# Refining a nanobody against a DUF3144 domain-containing protein

The target was a DUF3144 domain-containing protein from Pseudoxanthomonas winnipegensis.

Target sequence: MADDTQAPPSIDAPLDPQFFDVVNKFVQLANRQGGIHGSKRTSFAALYGVARYNAHVYLTVEPSPAESRQGFLDYMTGLYRRMLNEHLDILGAERGVDVGASELAAAYAAAQQAEQASRDSQPE

Starting nanobody, numbered sequentially along the chain: QVQLQESGGGLVQAGGSLRLSCVASGRPVSNLANVWFRQAPGKERKFVAAILPTMIFYAESVKGRFTISRDNAKNTVHLQMNSLKPEDTAVYYCHSWDLSTLKHYWGKGTQVTVSS

Predicted complex (target, then binder):
């Protein structure tokens, strides 16, 4: 898979409709397995499998794996934490469930300030 | 169901600016991953920019020139395009993926033409 030889997702990764179709396939697989094996067991299996895949990609594309190890681990765990926070916030609100205070309150506020700044900086 | 409608395209001179809008109906834009793509005649559709609830991504070719943003009050996503170049000429499409329902939504596109 030549198009998968790059580093794990970055801020420049393409997010086309096919990307979201792939996301949907992972969720659908987890849901099917959760129905068979239980959701908690499936949640752990999914994390373990994805960790295996990302380690493989890292070793395939990283020219300095020893030197980059800590940076890679920090990046991936921070990214996952942010994504998990987003989904908790969205699913909690959608389902009317109190999930507690979001760690992302500042990020949501920054997005609002960015829209105002973009609107104020419209050139002619 | 969610419907997406783009607007703001047009003809502009190189170095000029345009502001594209993608108005969503049926779902809050704050629940969506909203993505702009562009397609020049005879070319593949290319990623331009994305705004997720808290994350923003840009294609390298537009970074520093384009800004994606979300106006929750108007349920609209914007793409501010500055310092436009002829190679930015394309049909620009708004696409959404709903984080809670996992459904896709597409707009019909808006033409941007940048003349030298």
């Amino acid at each position: 898979m030549a198009d998968d030889t790059q580093a794990p997702p970055s801020i420049d990764a393409p997010l086309d409709p096919q990307f979201f179709d792939v996301v949907n396939k992972f969720v659908q697989l987890a849901n099917r397995q959760g129905g068979i094996h239980g959701s908690k067991r499936t949640s752990f299996a999914a994390l373990y499998g994805v960790a295996r895949y990302n380690a493989h990609v890292y070793l395939t594309v990283e020219p300095s794996p020893a030197e980059s190890r800590q940076g890679f681990l920090d990046y991936m765990t921070g990214l996952y934490r942010r994504m998990l926070n987003e989904h908790l916030d969205i699913l909690g609100a959608e389902r009317g469930v109190d999930v507690g205070a979001s760690e992302l309150a500042a990020a949501y506020a920054a997005a609002q300030q960015a829209e105002q700044a973009s609107r104020d900086s419209q050139p002619e | 169901q969610v419907q997406l409608q783009e607007s703001g395209g047009g003809l502009v001179q190189a170095g000029g600016s345009l502001r594209l809008s993608c108005v969503a109906s049926g779902r809050p834009v704050s629940n969506l991953a909203n993505v702009w793509f562009r397609q020049a005649p005879g070319k593949e559709r290319k990623f331009v920019a994305a705004i997720l609830p808290t994350m923003i991504f840009y294609a390298e070719s537009v970074k520093g020139r384009f800004t994606i943003s979300r106006d929750n009050a108007k349920n609209t996503v914007h793409l501010q395009m500055n310092s436009l170049k002829p190679e930015d000429t394309a049909v620009y499409y708004c696409h959404s993926w709903d984080l809670s329902t996992l459904k896709h939504y597409w707009g019909k596109g808006t033409q941007v033409t940048v003349s030298s």

All structures and effects on binding were computed predictions, not measurements.

## Trial 1: Met55 to Arg and Trp97 to Tyr

The nanobody's Met55, in CDR2, became Arg, and Trp97, in CDR3, became Tyr. The methionine had rested on target Arg82, while the tryptophan had covered target Phe20 and Val23 and hydrogen-bonded to Asn24. The modelled interface deteriorated sharply, and the variant could not be placed reliably. Repulsion between the two arginines was plausible, but the mutations were not separated here.

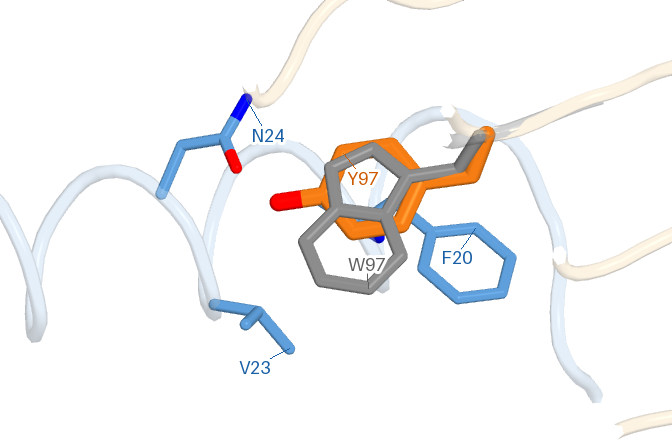
Trp97 to Tyr, overlaid on the earlier pose, with the old side chain gray, the new one orange, and target Phe20, Val23 and Asn24 blue. Each close-up shows one of several predicted models, with close polar atoms joined by dashes; the discussion ignores those that don't recur across predictions.

## Trial 2: Thr54 to Trp and Leu99 to Val

Trp replaced CDR2 Thr54, which had hydrogen-bonded to target Arg82 and Glu86, and Val replaced CDR3 Leu99, which had touched target His87 and Ile90. This was a poorer predicted binder than the starting design. Its position was uncertain, so lost hydrogen bonds and shorter hydrophobic reach were only possible causes.

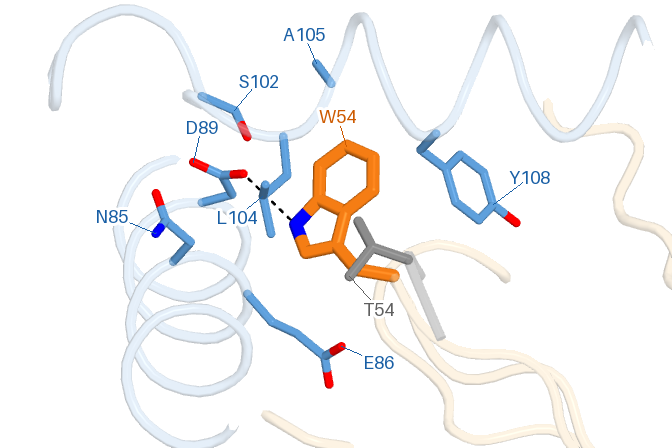
Thr54 to Trp beside target Glu86, Asp89, Leu104 and Tyr108.

## Trial 3: Tyr58 to Trp

Tyr58 in CDR2, which had only grazed target Ile11, was enlarged to Trp. The modelled interface held about level. The new ring lay against target Ser10, a loop contact that apparently added little, and the starting design remained the current lead.

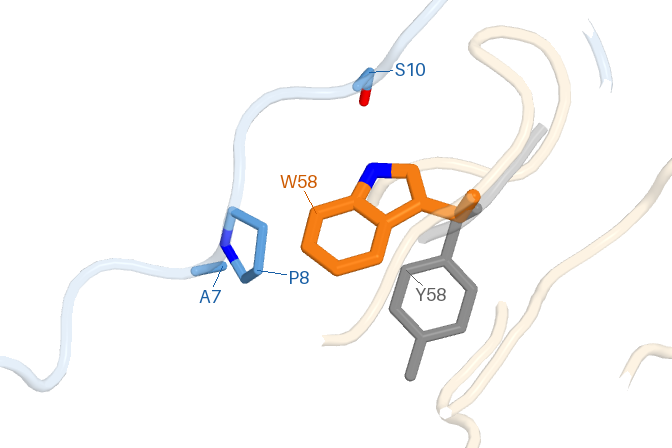
Tyr58 to Trp near target Ala7, Pro8 and Ser10.

## Trial 4: Phe57 to Ile and Tyr58 to Phe

Two CDR2 neighbours changed together, Phe57 to Ile and Tyr58 to Phe. The first had leaned on target Ile11 and Leu15, and the second had brushed Ile11. The modelled interface deteriorated. Branched isoleucine may have fitted this loop less well, but no dependable structure emerged to support the idea.

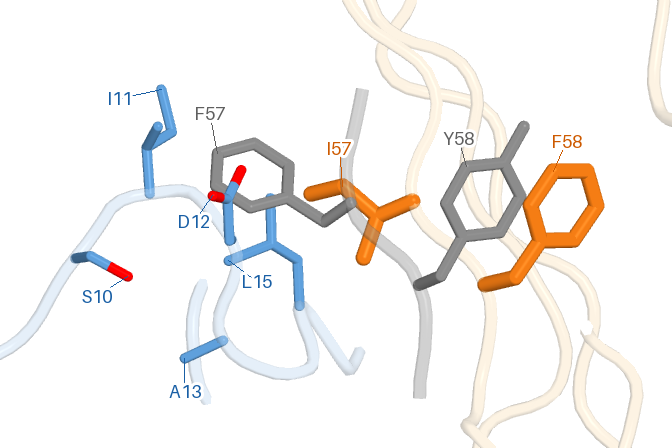
Phe57 to Ile and Tyr58 to Phe near target Ile11, Asp12 and Leu15.

## Trial 5: Leu52 to Phe and Thr54 to Tyr

Also in CDR2, Leu52 became Phe and Thr54 became Tyr. The leucine had scarcely reached target Leu15 and Glu86. The threonine had hydrogen-bonded to target Arg82 and Glu86 and touched Leu104, Ala107 and Tyr108. The modelled interface improved greatly, and the variant became the current lead.

The nanobody shifted, and Phe52 met target Phe20. Tyr54 kept the backbone hydrogen bonds to target Arg82 and Glu86, lay against Asn85, Glu86, Leu104 and Ala105, and hydrogen-bonded to Asp89. Elsewhere, nanobody Met55 reached target Met83 and Trp97 reached target His87, while some other contacts lapsed. Aromatic packing and a hydroxyl able to reach a carboxylate probably contributed, though neither mutation could be credited alone.

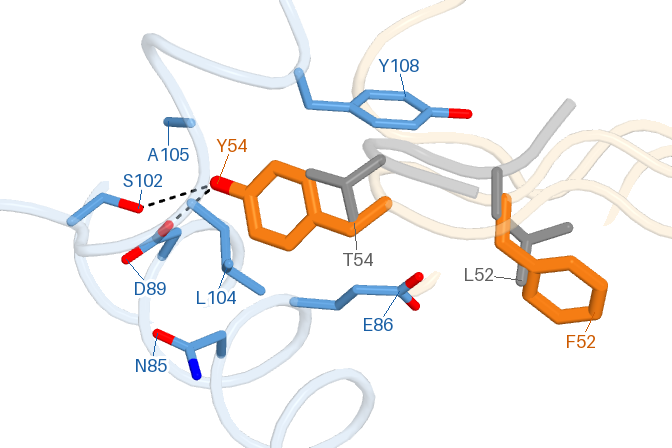
Thr54 to Tyr and Leu52 to Phe, with target Asn85, Glu86, Asp89 and Leu104.

## Trial 6: Ser30 to Thr and Met55 to Arg

Ser30 in CDR1, at the fringe of target Ile90, became Thr, and Met55, lying on target Arg82 and Met83, became Arg. The result was a much poorer predicted binder than the current lead. Thr30 stayed marginal, while Arg55 formed a salt bridge with target Asp12 but sat close to Arg82, which lost its backbone hydrogen bond with nanobody Tyr54. Repulsion and disturbed neighbouring contacts probably outweighed the salt bridge.

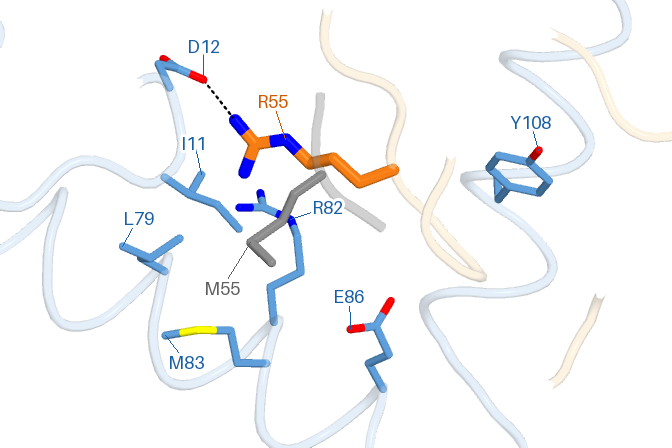
Met55 to Arg among target Asp12, Arg82 and Met83.

## Trial 7: Met55 to Arg

Met55 to Arg was then made alone, again removing the methionine from target Arg82 and Met83. The modelled interface deteriorated, though less severely than with the pair. Arg55 approached the like charge of target Arg82, and the same Tyr54 hydrogen bond disappeared. This isolated arginine as unfavourable here, probably because of its charge.

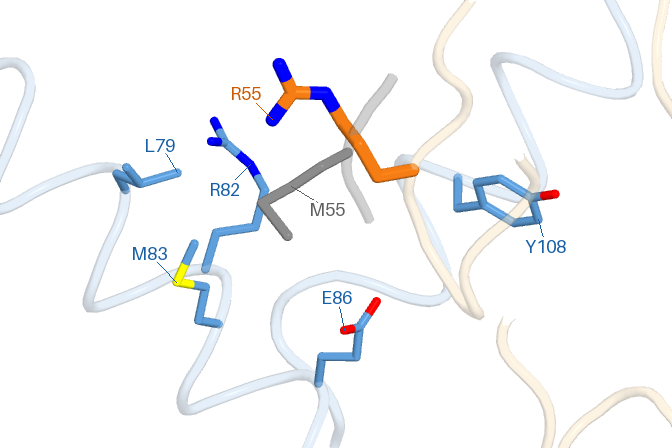
Met55 to Arg beside target Leu79, Arg82 and Met83.

## Trial 8: Tyr54 to Asp

Asp replaced nanobody Tyr54, whose ring had lain along target Glu86, Asp89 and Leu104. The variant was a far poorer predicted binder and had no well-defined placement. A short carboxylate would give up the ring's packing and bring negative charge toward two acidic target residues, and either could explain the loss.

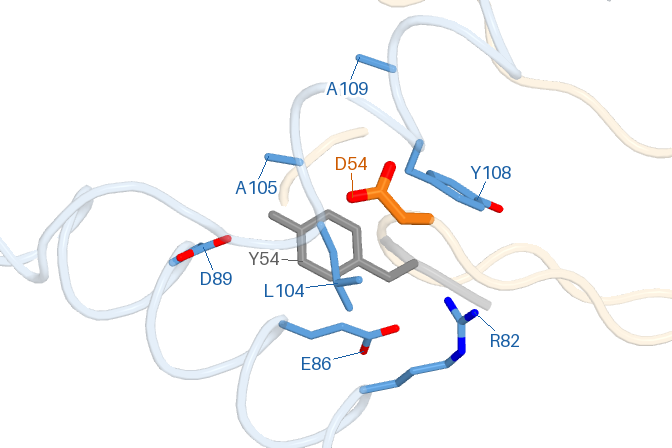
Tyr54 to Asp, overlaid on the earlier pose, with target Glu86, Asp89 and Leu104.

## Trial 9: Tyr54 to Phe and Phe57 to Asn

Nanobody Tyr54, the hydrogen-bond partner of target Asp89, became Phe, while Phe57, now only skimming target Ile11 and Leu79, became Asn. The modelled interface deteriorated sharply, leaving no trustworthy arrangement to inspect. Loss of the tyrosine hydroxyl was a reasonable suspect, although Asn57 may have shared the blame.

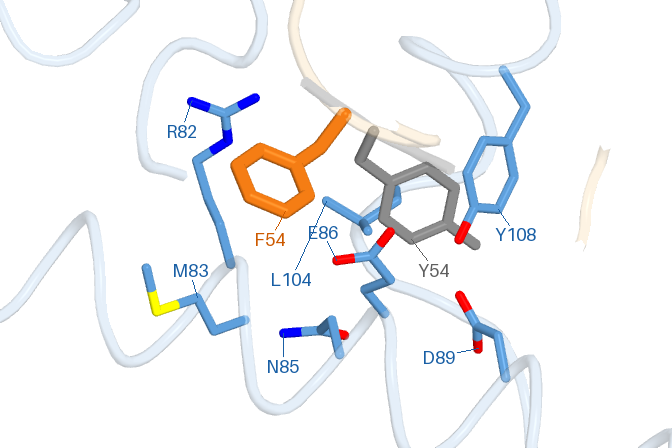
Tyr54 to Phe near target Arg82, Glu86 and Asp89.

## Trial 10: Ile56 to Thr and Trp97 to Tyr

Ile56 in CDR2, which had no lasting target contact, became Thr. Trp97, which had touched target Phe20, Val23 and His87 and hydrogen-bonded to Asn24, became Tyr. Predicted binding was essentially unchanged, and neither mutation was kept. Tyr97 preserved the Phe20 contact and the Asn24 hydrogen bond, suggesting that either polar aromatic could serve and that Arg55 had been the likelier problem in trial 1.

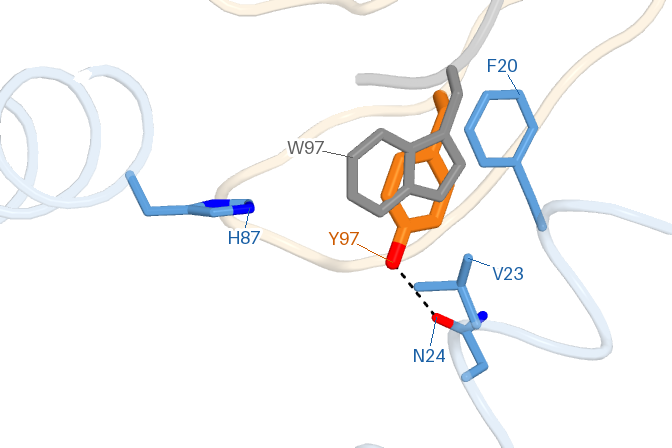
Trp97 to Tyr against target Phe20, Val23, Asn24 and His87.

## Trial 11: Asn31 to Phe

Asn31 in CDR1, which had rested on target Ile90, became Phe. This gave a better predicted binder, which took over as the current lead. The ring retained Ile90 and extended to target Ala93. Matching a nonpolar patch of helix with a larger nonpolar side chain probably accounted for the gain.

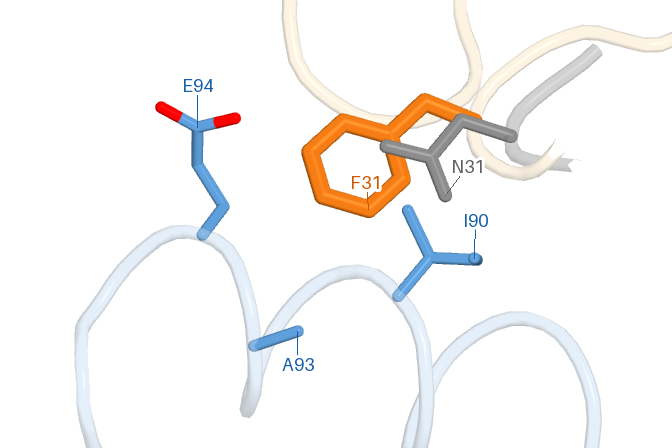
Asn31 to Phe beside target Ile90, Ala93 and Glu94.

## Trial 12: Phe52 to Leu and Met55 to Phe

Nanobody Phe52, seated on target Leu15 and Phe20, reverted to Leu, and Met55, against target Arg82 and Met83, became Phe. The modelled interface deteriorated. Phe55 spread across target Leu79, Arg82, Met83 and Glu86, but Leu52 made only glancing contacts and nanobody Trp97 lost target His87. Giving up the ring contact with Phe20 may have cost more than Phe55 supplied.

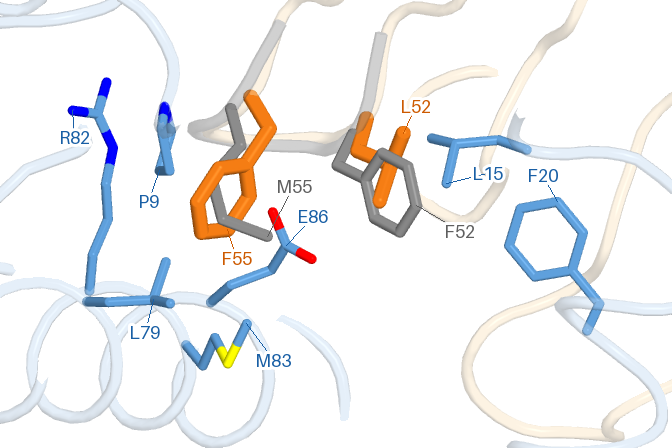
Met55 to Phe and Phe52 to Leu with target Leu15, Phe20, Arg82 and Met83.

## Trial 13: Ser30 to Thr and Trp97 to Tyr

Ser30 to Thr was combined with Trp97 to Tyr. The serine had grazed target Ile90, and the tryptophan had engaged target Phe20, Val23, Asn24 and His87. The variant was a comparable predicted binder and was not adopted. Thr30 remained peripheral, and Tyr97 again held Phe20 and Asn24, which suggested that these were the position's more important partners.

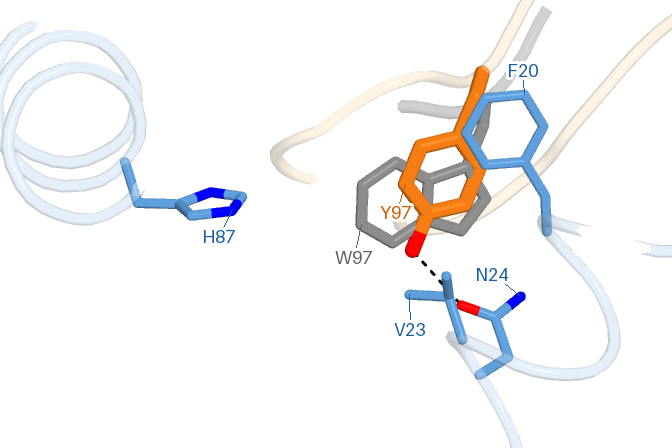
Trp97 to Tyr with target Phe20, Val23, Asn24 and His87.

## Trial 14: Pro53 to Gln

Gln replaced CDR2 Pro53, which had nestled against target Glu86 and Ile90. The modelled interface deteriorated severely, and the nanobody's position became uncertain. Because proline restricts the backbone, it may have held the flanking Phe52 and Tyr54 in place as well as making its own contacts.

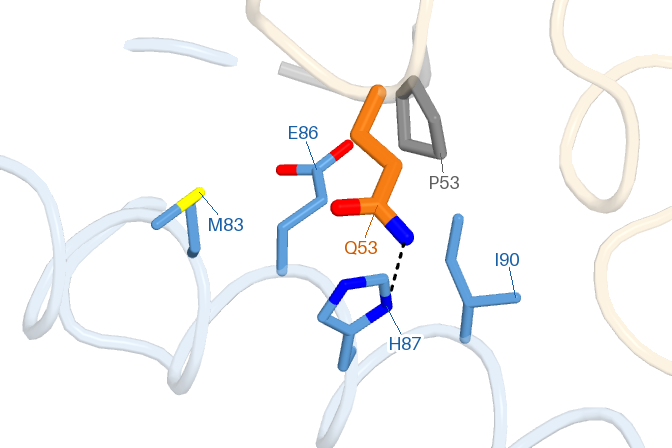
Pro53 to Gln near target Glu86, His87 and Ile90.

## Trial 15: Phe57 to Lys and His104 to Asn

Nanobody Phe57, by now without a steady partner, became Lys, and CDR3 His104, hydrogen-bonded to target Asp21, became Asn. The modelled interface improved, and both mutations entered the current lead. Lys57 formed a salt bridge with target Asp12, hydrogen-bonded to the Ala13 backbone and lay along Leu15. Asn104 simply kept the Asp21 bond. Lysine, with a charged tip on a nonpolar stem, seemed the likelier contributor, although it was not tested alone.

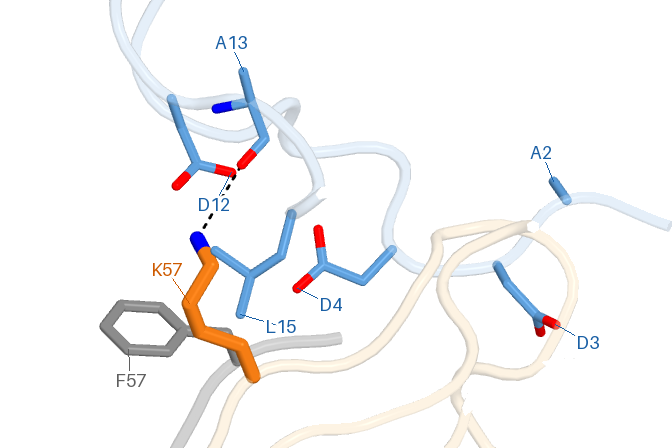
Phe57 to Lys beside target Asp12, Ala13 and Leu15.

## Trial 16: His95 to Lys

His95 in CDR3, in contact with target Phe20, was changed to Lys. Predicted binding stayed about the same, so histidine was retained. Lys95 only brushed target Pro17 and Phe20, implying that close packing from this position contributed little.

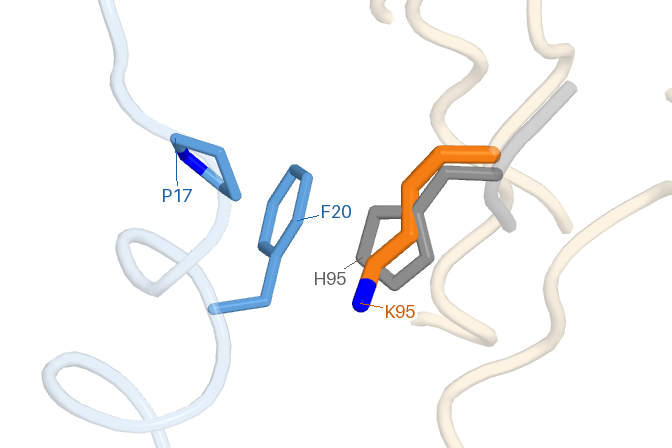
His95 to Lys near target Pro17 and Phe20.

## Trial 17: Pro53 to Phe and Trp97 to Asn

Phe replaced nanobody Pro53, beside target Glu86 and Ile90, and Asn replaced Trp97, beside target Phe20, Val23, Asn24 and His87. A much poorer predicted binder resulted, with no reliable geometry. Losing the proline's constraint and losing the aromatic cover over Phe20 were both credible causes.

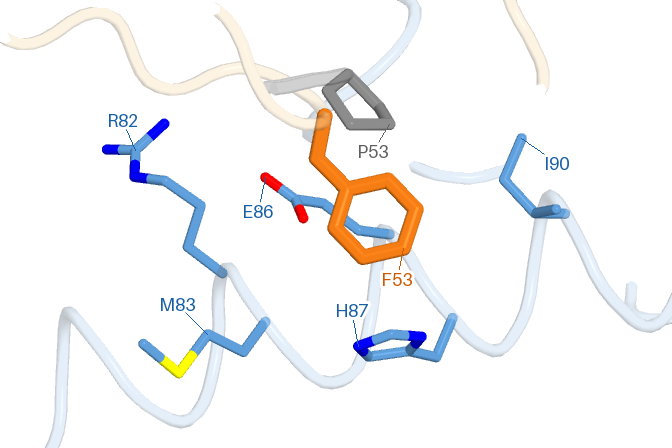
Pro53 to Phe, overlaid on the earlier pose, with target Glu86, His87 and Ile90.

## Trial 18: Phe52 to Gly and Ser100 to Met

Nanobody Phe52, on target Leu15 and Phe20, became Gly, and CDR3 Ser100, against target Glu94, became Met. The modelled interface deteriorated greatly, and no convincing complex emerged. Glycine would remove the ring and loosen CDR2, a likely explanation, though the methionine's share remained unknown.

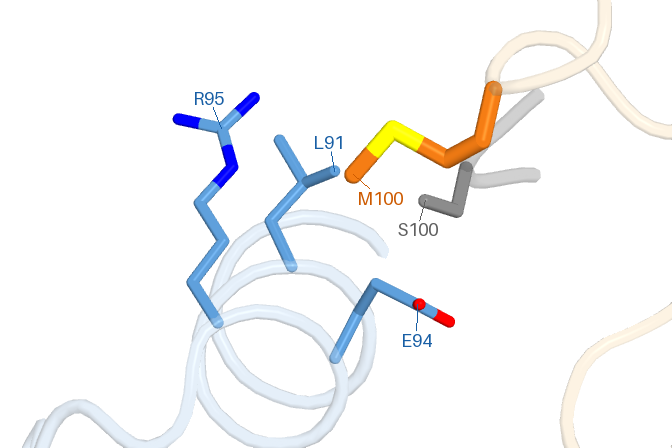
Ser100 to Met, overlaid on the earlier pose, with target Leu91, Glu94 and Arg95.

## Trial 19: Leu102 to His and Asn104 to Met

In CDR3, Leu102 became His and Asn104 became Met. The leucine had touched target Val27 and made a backbone hydrogen bond to Asn24, while the asparagine had bonded to target Asp21. The variant was a far poorer predicted binder. Neither new residue held a steady contact, the nanobody shifted, and its Tyr54 lost target Asp89 and Tyr108. This stretch of CDR3 may therefore have helped to position the whole binding face.

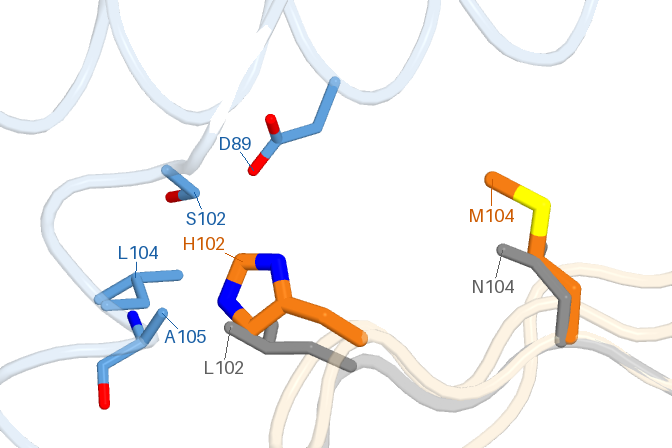
Leu102 to His and Asn104 to Met, with the earlier nanobody overlaid on the new pose and target Asp89, Ser102, Leu104 and Ala105 drawn.

## The final design

The best design was that of trial 15, a far better predicted binder than the starting nanobody. It carried Asn31 to Phe, Leu52 to Phe, Thr54 to Tyr, Phe57 to Lys and His104 to Asn.

Final sequence: QVQLQESGGGLVQAGGSLRLSCVASGRPVSFLANVWFRQAPGKERKFVAAIFPYMIKYAESVKGRFTISRDNAKNTVHLQMNSLKPEDTAVYYCHSWDLSTLKNYWGKGTQVTVSS

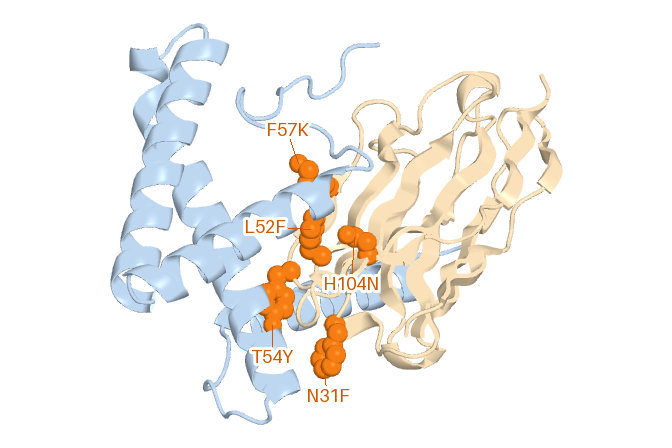
The final complex, with the target pale blue, the nanobody pale orange and the mutated side chains as orange spheres.

## What this target wanted from a binder

The predictions favoured aromatic side chains on the target's nonpolar patches: Phe52 on Leu15 and Phe20, Phe31 on Ile90 and Ala93, and Trp or Tyr at 97 to cover Phe20 while hydrogen-bonding to Asn24. Nanobody framework residues Phe37 and Phe47 extended the interface over target Pro14 to Pro17 but were never varied.

In CDR2, the preferred arrangement had proline at 53, tyrosine at 54 reaching target Asp89, and uncharged methionine at 55 beside target Arg82. Lysine at 57 appeared to suit the target loop around Asp12. In CDR3, the predictions favoured keeping leucine at 102 together with a hydrogen-bonding residue at 104 for target Asp21.

The changes to avoid were arginine at 55, aspartate at 54 and replacement of Pro53. Paired mutations also cautioned against removing the ring at 52 or 97, or the hydroxyl at 54. A new contact was not enough on its own, and the predictions tended to reward it when the surrounding charges and packing also suited the target.